The target was a DUF1858 domain-containing protein from Mesoaciditogaceae, possibly a single domain of the full protein. The site was its acidic, largely helical C-terminal stretch, and the binder was a 113-residue nanobody.

Target sequence: MKKIDPIDENTTIKEILDKDPSLQSELLKLGFNTCCAKMQTIKNFAQEKQIDVRKAMEVLNTKIEEINEVNEILEEGM

Starting nanobody: QVQLQESGGGLVQPGGSLRLSCAASGTIVSKSLMGWYRQAPGKERELVASILTTGRTMYAESVEGRFTISRDNVKNTLYLQMNSLKPEDTAMYYCRDISTKSWGQGTQVTVSS

Predicted structure:
């Protein structure tokens, strides 16, 4: 499995969704729309919906790190 | 240079408990993806438990609810608490720093009546 790069504030919702299927549920929990505004950056969407973008990026990047570590465990032959 | 030294293995009766330790040097346990593996005679080495850099833990189905992985950042040491031991838990247990692909020498756990 290829390592997933962390996001920044200019990453679009579509780019986040393309990284891993489990990120959709994290986005929904944080208040992001995964249906109709995929080309918006996380920063622009968060500003429009009054979501704390710094907290959201921290949550998402922590999940990305966990995904990468789980995949590394699986490549070790579990 | 990463060095991992396991200890705490031994002979125990079924239903007993053991606590394995893995003292690490040349790496920081809390900043590495760490795991415990085991290998029974004639079998492939298998992952038993892991602790992610975030602190999340994962367990093989065969040990979940009985084994607990943990770490002590002050002592730079990884632990495996093994409860309710069964004869099928008999194996050589290895500490691994998965991030650096480093192995310890192993400690034998034997569960026998």
């Amino acid at each position: 499995m290829k390592k997933i790069d962390p996001i920044d504030e200019n990453t679009t919702i579509k780019e986040i969704l393309d990284k891993d299927p489990s990120l959709q549920s994290e986005l929904l929990k944080l208040g992001f729309n995964t249906c109709c505004a995929k080309m918006q950056t996380i920063k622009n969407f968060a500003q429009e919906k009054q979501i704390d973008v710094r907290k959201a990026m921290e949550v998402l990047n922590t999940k990305i790190e966990e995904i990468n570590e789980v995949n590394e465990i699986l490549e070790e032959g579990m | 240079q990463v060095q991992l030294q396991e200890s705490g293995g031994g002979l125990v009766q079924p239903g007993g408990s053991l606590r394995l330790s893995c003292a690490a040097s040349g790496t920081i346990v809390s900043k590495s993806l760490m795991g415990w593996y085991r290998q029974a005679p004639g079998k492939e080495r298998e992952l038993v438990a892991s602790i992610l850099t975030t602190g999340r833990t994962m367990y093989a189905e065969s040990v979940e609810g009985r084994f607990t992985i943990s770490r002590d950042n002050v002592k730079n040491t990884l632990y495996l608490q093994m409860n309710s031991l069964k004869p099928e838990d008999t194996a050589m247990y290895y500490c691994r720093d998965i991030s650096t692909k480093s192995w310890g020498q192993g400690t034998q756990v034997t569960v026998s009546s």

Residues are numbered sequentially along each chain, without an antibody numbering scheme. All residues named from T62 to M78 belong to the target, and all others to the binder. The structures and changes in binding were computed predictions, with nothing measured in the lab. Each mutant was compared with the parent sequence, meaning the best design up to that point.

## Mutant 1: L33→K

In CDR1, L33 packed against target E69, E72 and I73. With L33→K, the binder was predicted to bind much less readily. No reliable pose emerged. Despite the glutamates nearby, this spot probably needed a nonpolar surface more than a positive charge.

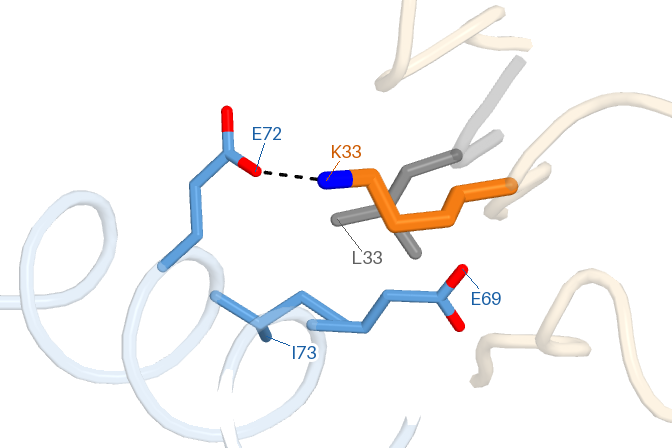
L33→K beside target E69, E72 and I73, with the old side chain gray, the new one orange and target residues blue. Dashes in these pictures mark polar contacts in a single prediction; the text counts only contacts that most of the models share.

## Mutant 2: L52→K

L52, in CDR2, lay against target E66 and E69. The predicted call on L52→K was a large reduction in binding. The complex could not be modelled with confidence. Leucine may have been covering the glutamates' carbon stems, where a charged group would be costly to bury.

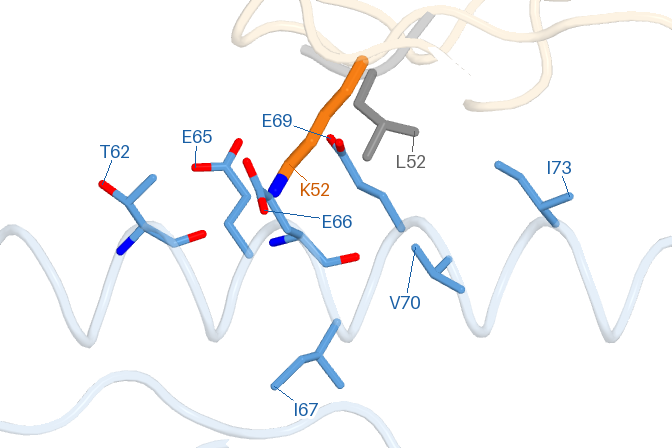
L52→K laid onto the earlier design's pose, near target E66, E69, V70 and I73.

## Mutant 3: T53→N

T53 in CDR2 hydrogen-bonded to target E65 and E69, and also met E69 through packing and a backbone hydrogen bond. T53→N rendered the modelled binder less sticky toward the target. Its placement became uncertain. Asparagine can donate hydrogen bonds too, but perhaps not from where threonine's short side chain held its hydroxyl.

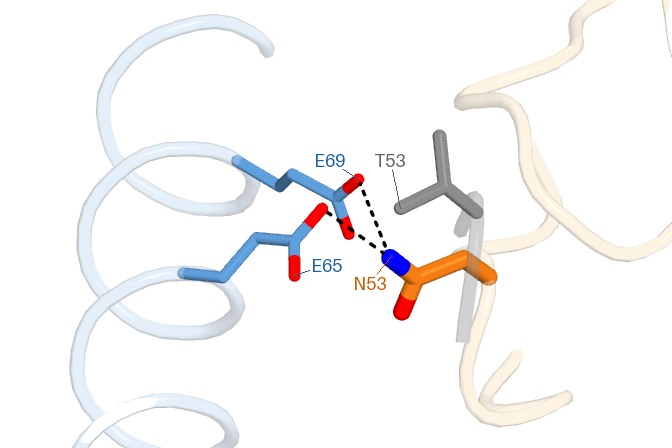
T53→N with target E65 and E69.

## Mutant 4: L52→Q

Glutamine was tried in place of the leucine resting on target E66 and E69. After L52→Q, the binder was expected to hold on far more loosely than the parent sequence. There was no dependable pose. Since glutamine is neutral, polarity itself seemed to be the problem here.

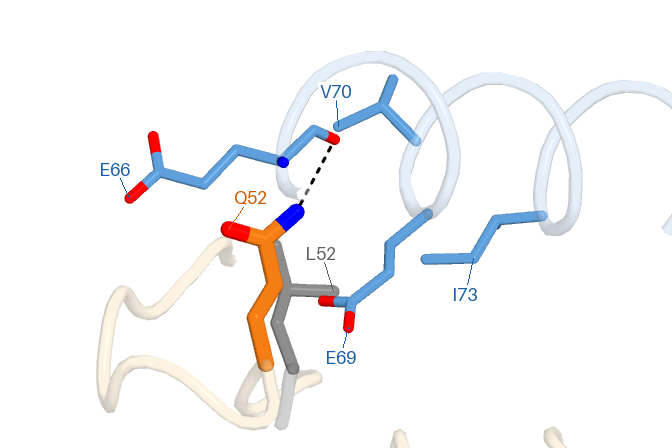
L52→Q among target E66, E69, V70 and I73.

## Mutant 5: S50→K and R96→Y

S50 in CDR2 only grazed target I73, while R96 in CDR3 formed a salt bridge with target E76. With S50→K and R96→Y, engagement was predicted to be severely impaired. The binder had no well-defined placement. A lysine crowding I73, the removal of a charge near E76, or both could have been responsible.

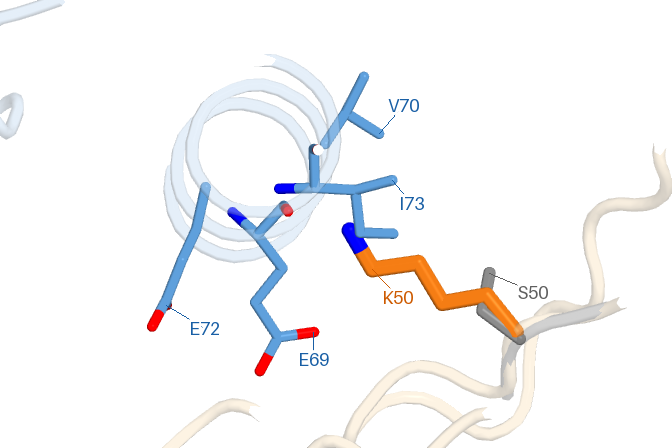
S50→K laid onto the earlier design's pose, near target E69, V70, E72 and I73.

## Mutant 6: M58→F

M58 in CDR2 packed against target V70. Carrying M58→F, the binder was predicted to bind about as before. The ring kept V70 and also reached target M78, so a larger hydrophobic group apparently fitted without adding much. The parent sequence kept methionine.

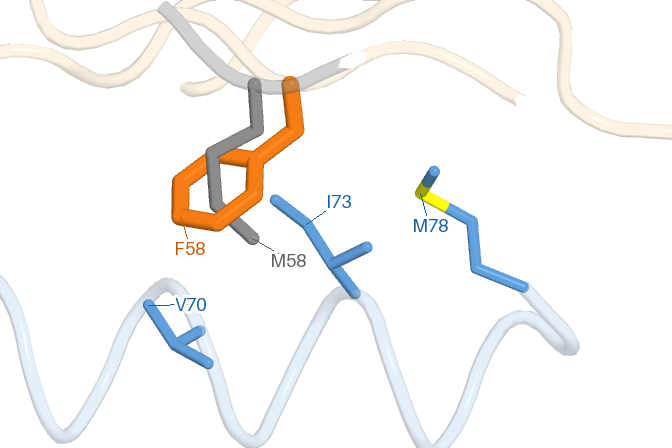
M58→F with target V70, I73 and M78.

## Mutant 7: L52→R

This edit put arginine where L52 contacted target E66 and E69. The computed verdict on L52→R was sharply reduced binding. No convincing pose was found. Together with lysine and glutamine, this suggested that long polar side chains did not suit the position, even when their charge complemented the target.

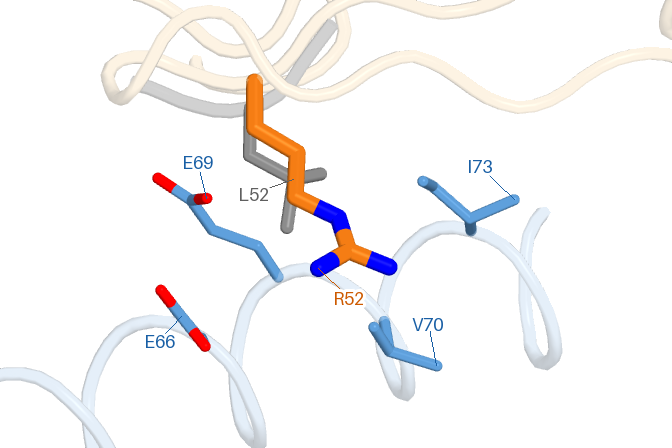
L52→R among target E66, E69, V70 and I73.

## Mutant 8: R96→K and I98→K

In CDR3, R96 paired with target E76 and I98 packed against target E72. Together, R96→K and I98→K made the binder stickier in the prediction, and this mutant became the parent sequence.

K98 took over the salt bridge to E76, leaving K96 in only marginal contact. Binder Y37 now packed against E76, and S50 and M58 against target I73, while L33 lost E72. Moving the charge pair may have seated the helix better, though neither edit could be credited alone.

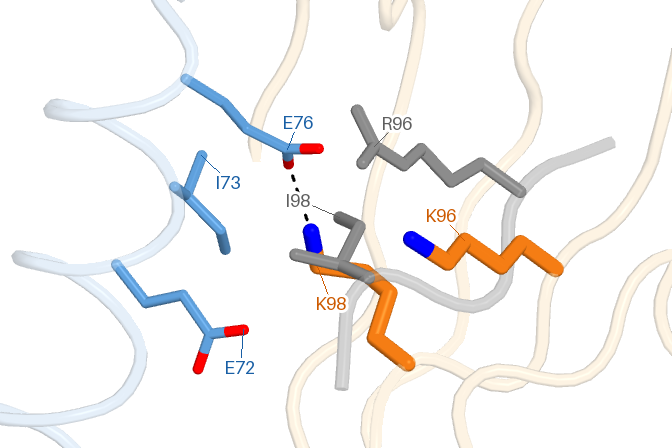
R96→K and I98→K near target E72, I73 and E76.

## Mutant 9: L33→I

In the new parent sequence, L33 packed against target E69. After L33→I, the modelled grip was much looser. Yet I33 touched E69 and I73, and binder K96 gained a salt bridge to E76, so the contacts did not explain the loss. Isoleucine's branching next to the backbone may have fitted poorly.

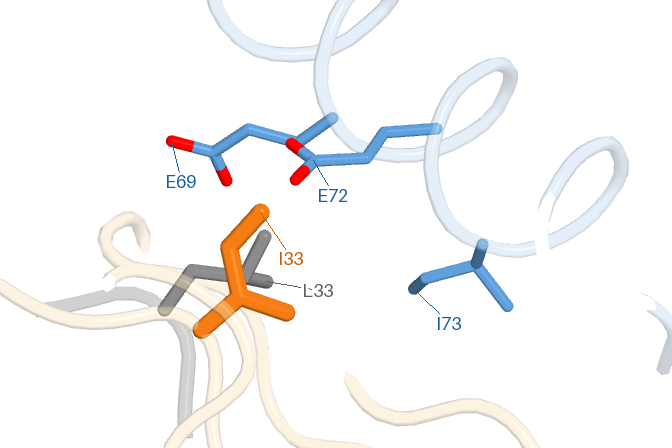
L33→I with target E69, E72 and I73.

## Mutant 10: K98→N

K98 formed a salt bridge with target E76. K98→N was predicted to impair engagement. N98 hydrogen-bonded to target E72 and K96 picked up E76, but binder Y37 lost its hydrogen bond and packing with E76, and binder L47 lost target M78. A long, charged side chain at 98 seemed to help keep the target's tail against the framework.

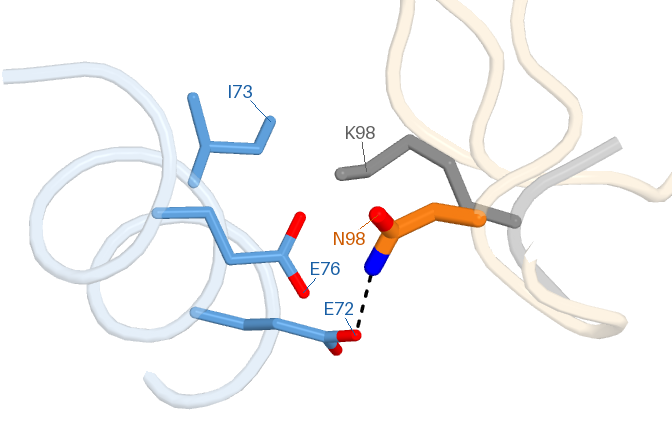
K98→N near target E72, I73 and E76.

## Mutant 11: L33→F

Phenylalanine replaced the leucine lying against target E69. With L33→F, the binder was expected to bind more readily, and the edit was carried forward. F33 spanned target E69, E72 and I73, while binder T53 shifted its packing from E69 to E65. A broad, flat ring probably covered the glutamate stems and I73 better than leucine or isoleucine could.

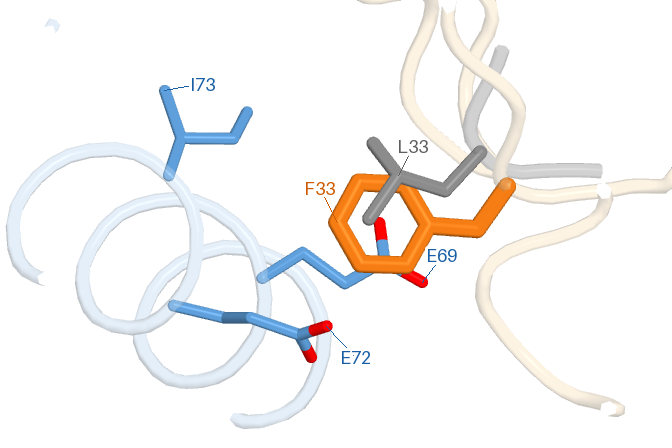
L33→F with target E69, E72 and I73.

## Mutant 12: L52→I

L52 now packed against target E69 and I73. The predicted call on L52→I was essentially no change in binding. I52 touched E66 and E69 instead. Unlike the polar replacements, it preserved a compact hydrophobic group, which appeared to be the main requirement. Leucine stayed in the parent sequence.

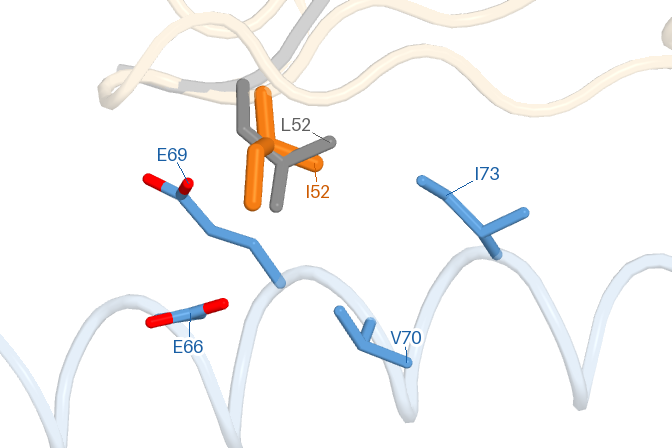
L52→I among target E66, E69, V70 and I73.

## Mutant 13: T54→I

T54 in CDR2 had hydrogen-bonded to target E66 in the starting design, but by now only brushed target T62. T54→I left the modelled binder stickier and entered the parent sequence. I54 packed against E66, suggesting that covering the glutamate's stem was worth more than a hydroxyl with little to do.

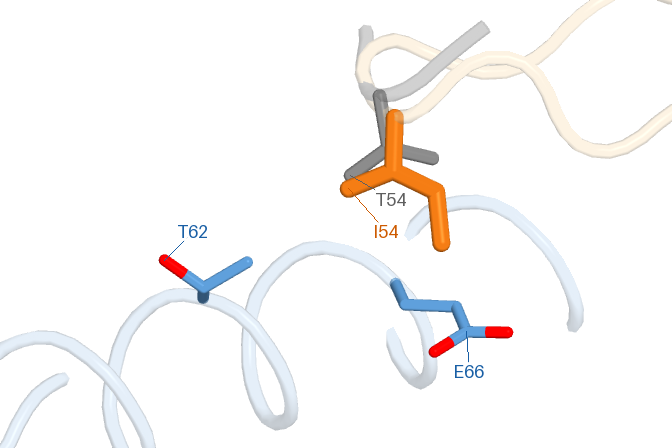
T54→I with target T62 and E66.

## Mutant 14: F33→L and M58→L

F33 covered target E69, E72 and I73, and M58 lay against V70 and I73. After F33→L and M58→L, the binder was predicted to hold on far more loosely than the parent sequence. L33 no longer reached I73, L58 traded V70 for M78, and binder L47 lost E76. Thinner coverage of the helix's hydrophobic face was a plausible cause, but this mutant did not separate the edits.

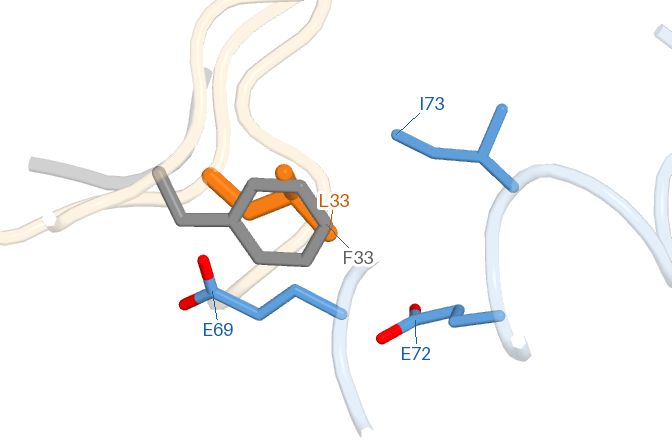
F33→L with target E69, E72 and I73.

## Mutant 15: F33→Y and S50→F

F33 rested on target E69, E72 and I73, with S50 also against I73. With F33→Y and S50→F, computed engagement was heavily impaired.

Y33 kept the ring's packing and added hydrogen bonds to E72 and the backbone of E69. F50 touched I73 and binder K98 packed against E72, but binder L52 lost I73 and L47 lost E76. The extra bulk may have displaced the helix, although either edit could have been at fault.

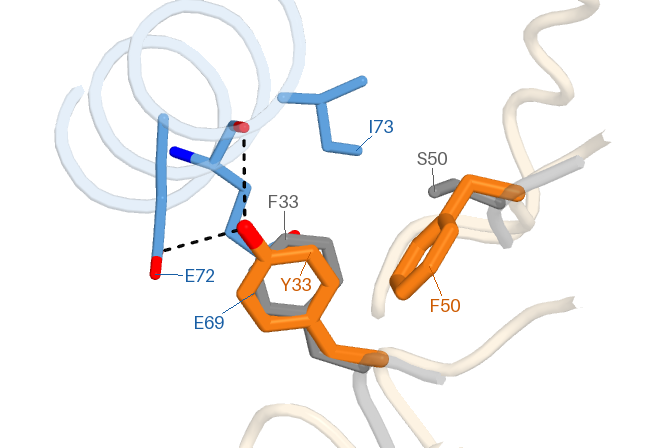
F33→Y and S50→F near target E69, E72 and I73.

## Mutant 16: S50→I and R56→S

S50 packed against target I73, and R56 in CDR2 formed a salt bridge with target E66. Given S50→I and R56→S, the binder was predicted to bind less readily.

I50 touched I73 and M78, and binder M58 and K98 gained packing on M78 and E72, respectively. However, S56 hardly reached E66, binder L52 lost E69 and I73, and L47 lost E76. The missing salt bridge and crowding at 50 were both possible causes.

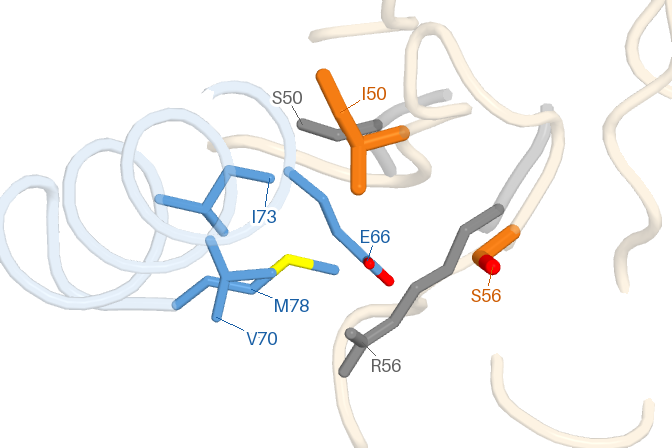
S50→I and R56→S near target E66, V70, I73 and M78.

## Mutant 17: F33→L

Here the ring over target E69, E72 and I73 was changed on its own. The prediction for F33→L was reduced binding. L33 kept E69 and I73 but lost E72, which binder K98 now packed against, and binder L47 lost I73. This supported the value of the broader ring. The drop was smaller than in mutant 14, implying that M58→L had added a cost there.

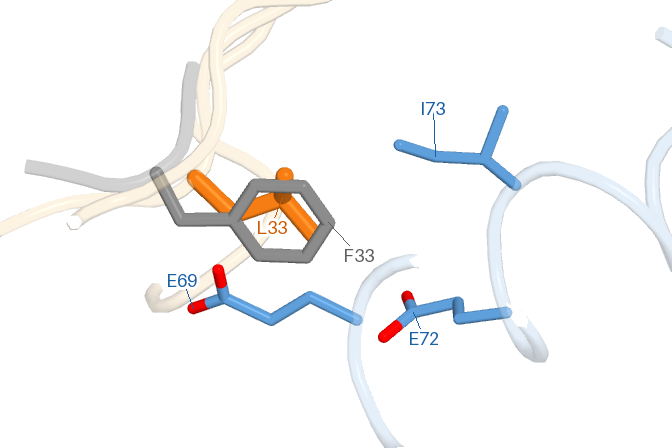
F33→L alone, with target E69, E72 and I73.

## Mutant 18: T53→P

T53 packed against target E65 and hydrogen-bonded to E69 through both side chain and backbone. T53→P rendered the binder far less sticky in the model. No trustworthy pose remained. Proline lacks both the hydroxyl and the backbone NH, and can distort a loop, which may explain why it fared worse than asparagine.

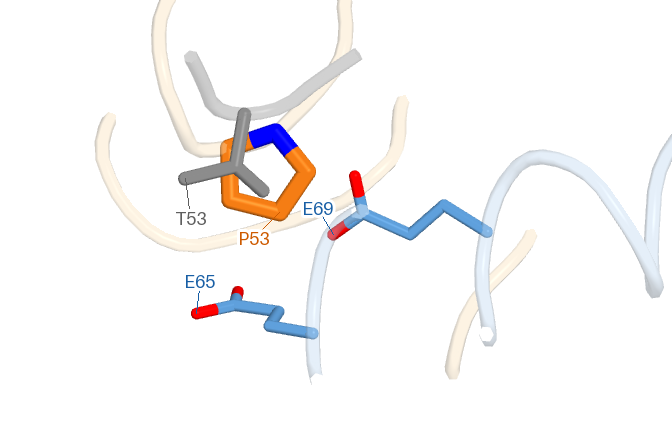
T53→P with target E65 and E69.

## Mutant 19: M58→Y

M58 lay against target V70 and I73. After M58→Y, the binder was expected to hold on more loosely than the parent sequence. Y58 kept those contacts and added target M78, but binder L47 lost I73 and K98 lost a salt bridge to E72. As phenylalanine had been tolerated in an earlier parent, the hydroxyl may have been unwelcome beside this hydrophobic patch.

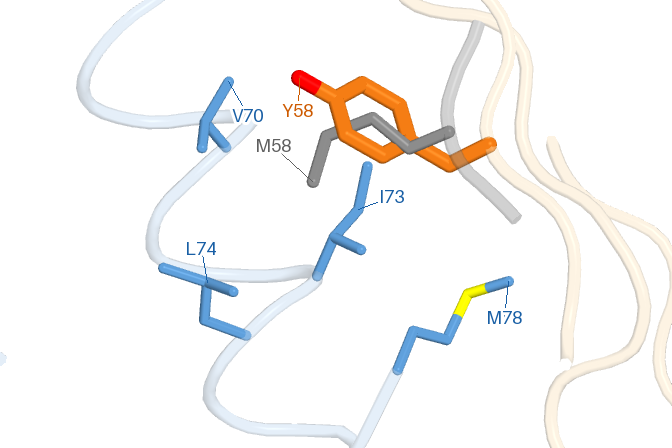
M58→Y with target V70, I73, L74 and M78.

## The resulting design

The best design overall was mutant 13, carrying L33→F, T54→I, R96→K and I98→K. It was predicted to bind far better than the starting nanobody, with a confidently modelled interface.

Final nanobody: QVQLQESGGGLVQPGGSLRLSCAASGTIVSKSFMGWYRQAPGKERELVASILTIGRTMYAESVEGRFTISRDNVKNTLYLQMNSLKPEDTAMYYCKDKSTKSWGQGTQVTVSS

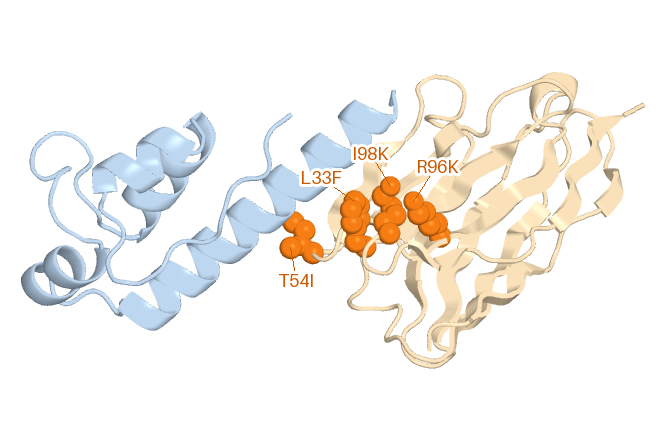
The whole final complex, with the target pale blue, the binder pale orange and the side chains that differ from the start as orange spheres.

## What the target wanted

The predictions favored a nonpolar center over target V70, I73 and the stems of the neighboring glutamates. On the binder, that meant phenylalanine at 33, leucine or isoleucine at 52, and isoleucine at 54 against target E66. Methionine suited 58, with phenylalanine comparable in an earlier parent. Framework L47 covered target I73, E76 and M78. Serine remained at 50, although larger residues there were only tried alongside other edits.

Around that center, the predictions favored well-placed polar partners. Binder T53 hydrogen-bonded to target E69, Y37 to E76, and K98 formed salt bridges with E72 and E76. R56 paired with E66, though its contribution was never isolated.

They disfavored lysine or isoleucine at 33, long polar residues at 52, asparagine or proline at 53, tyrosine and probably leucine at 58, and asparagine at 98. Acidic as the site was, positive charge appeared useful at its edges, while the center called for hydrophobic side chains of the right shape.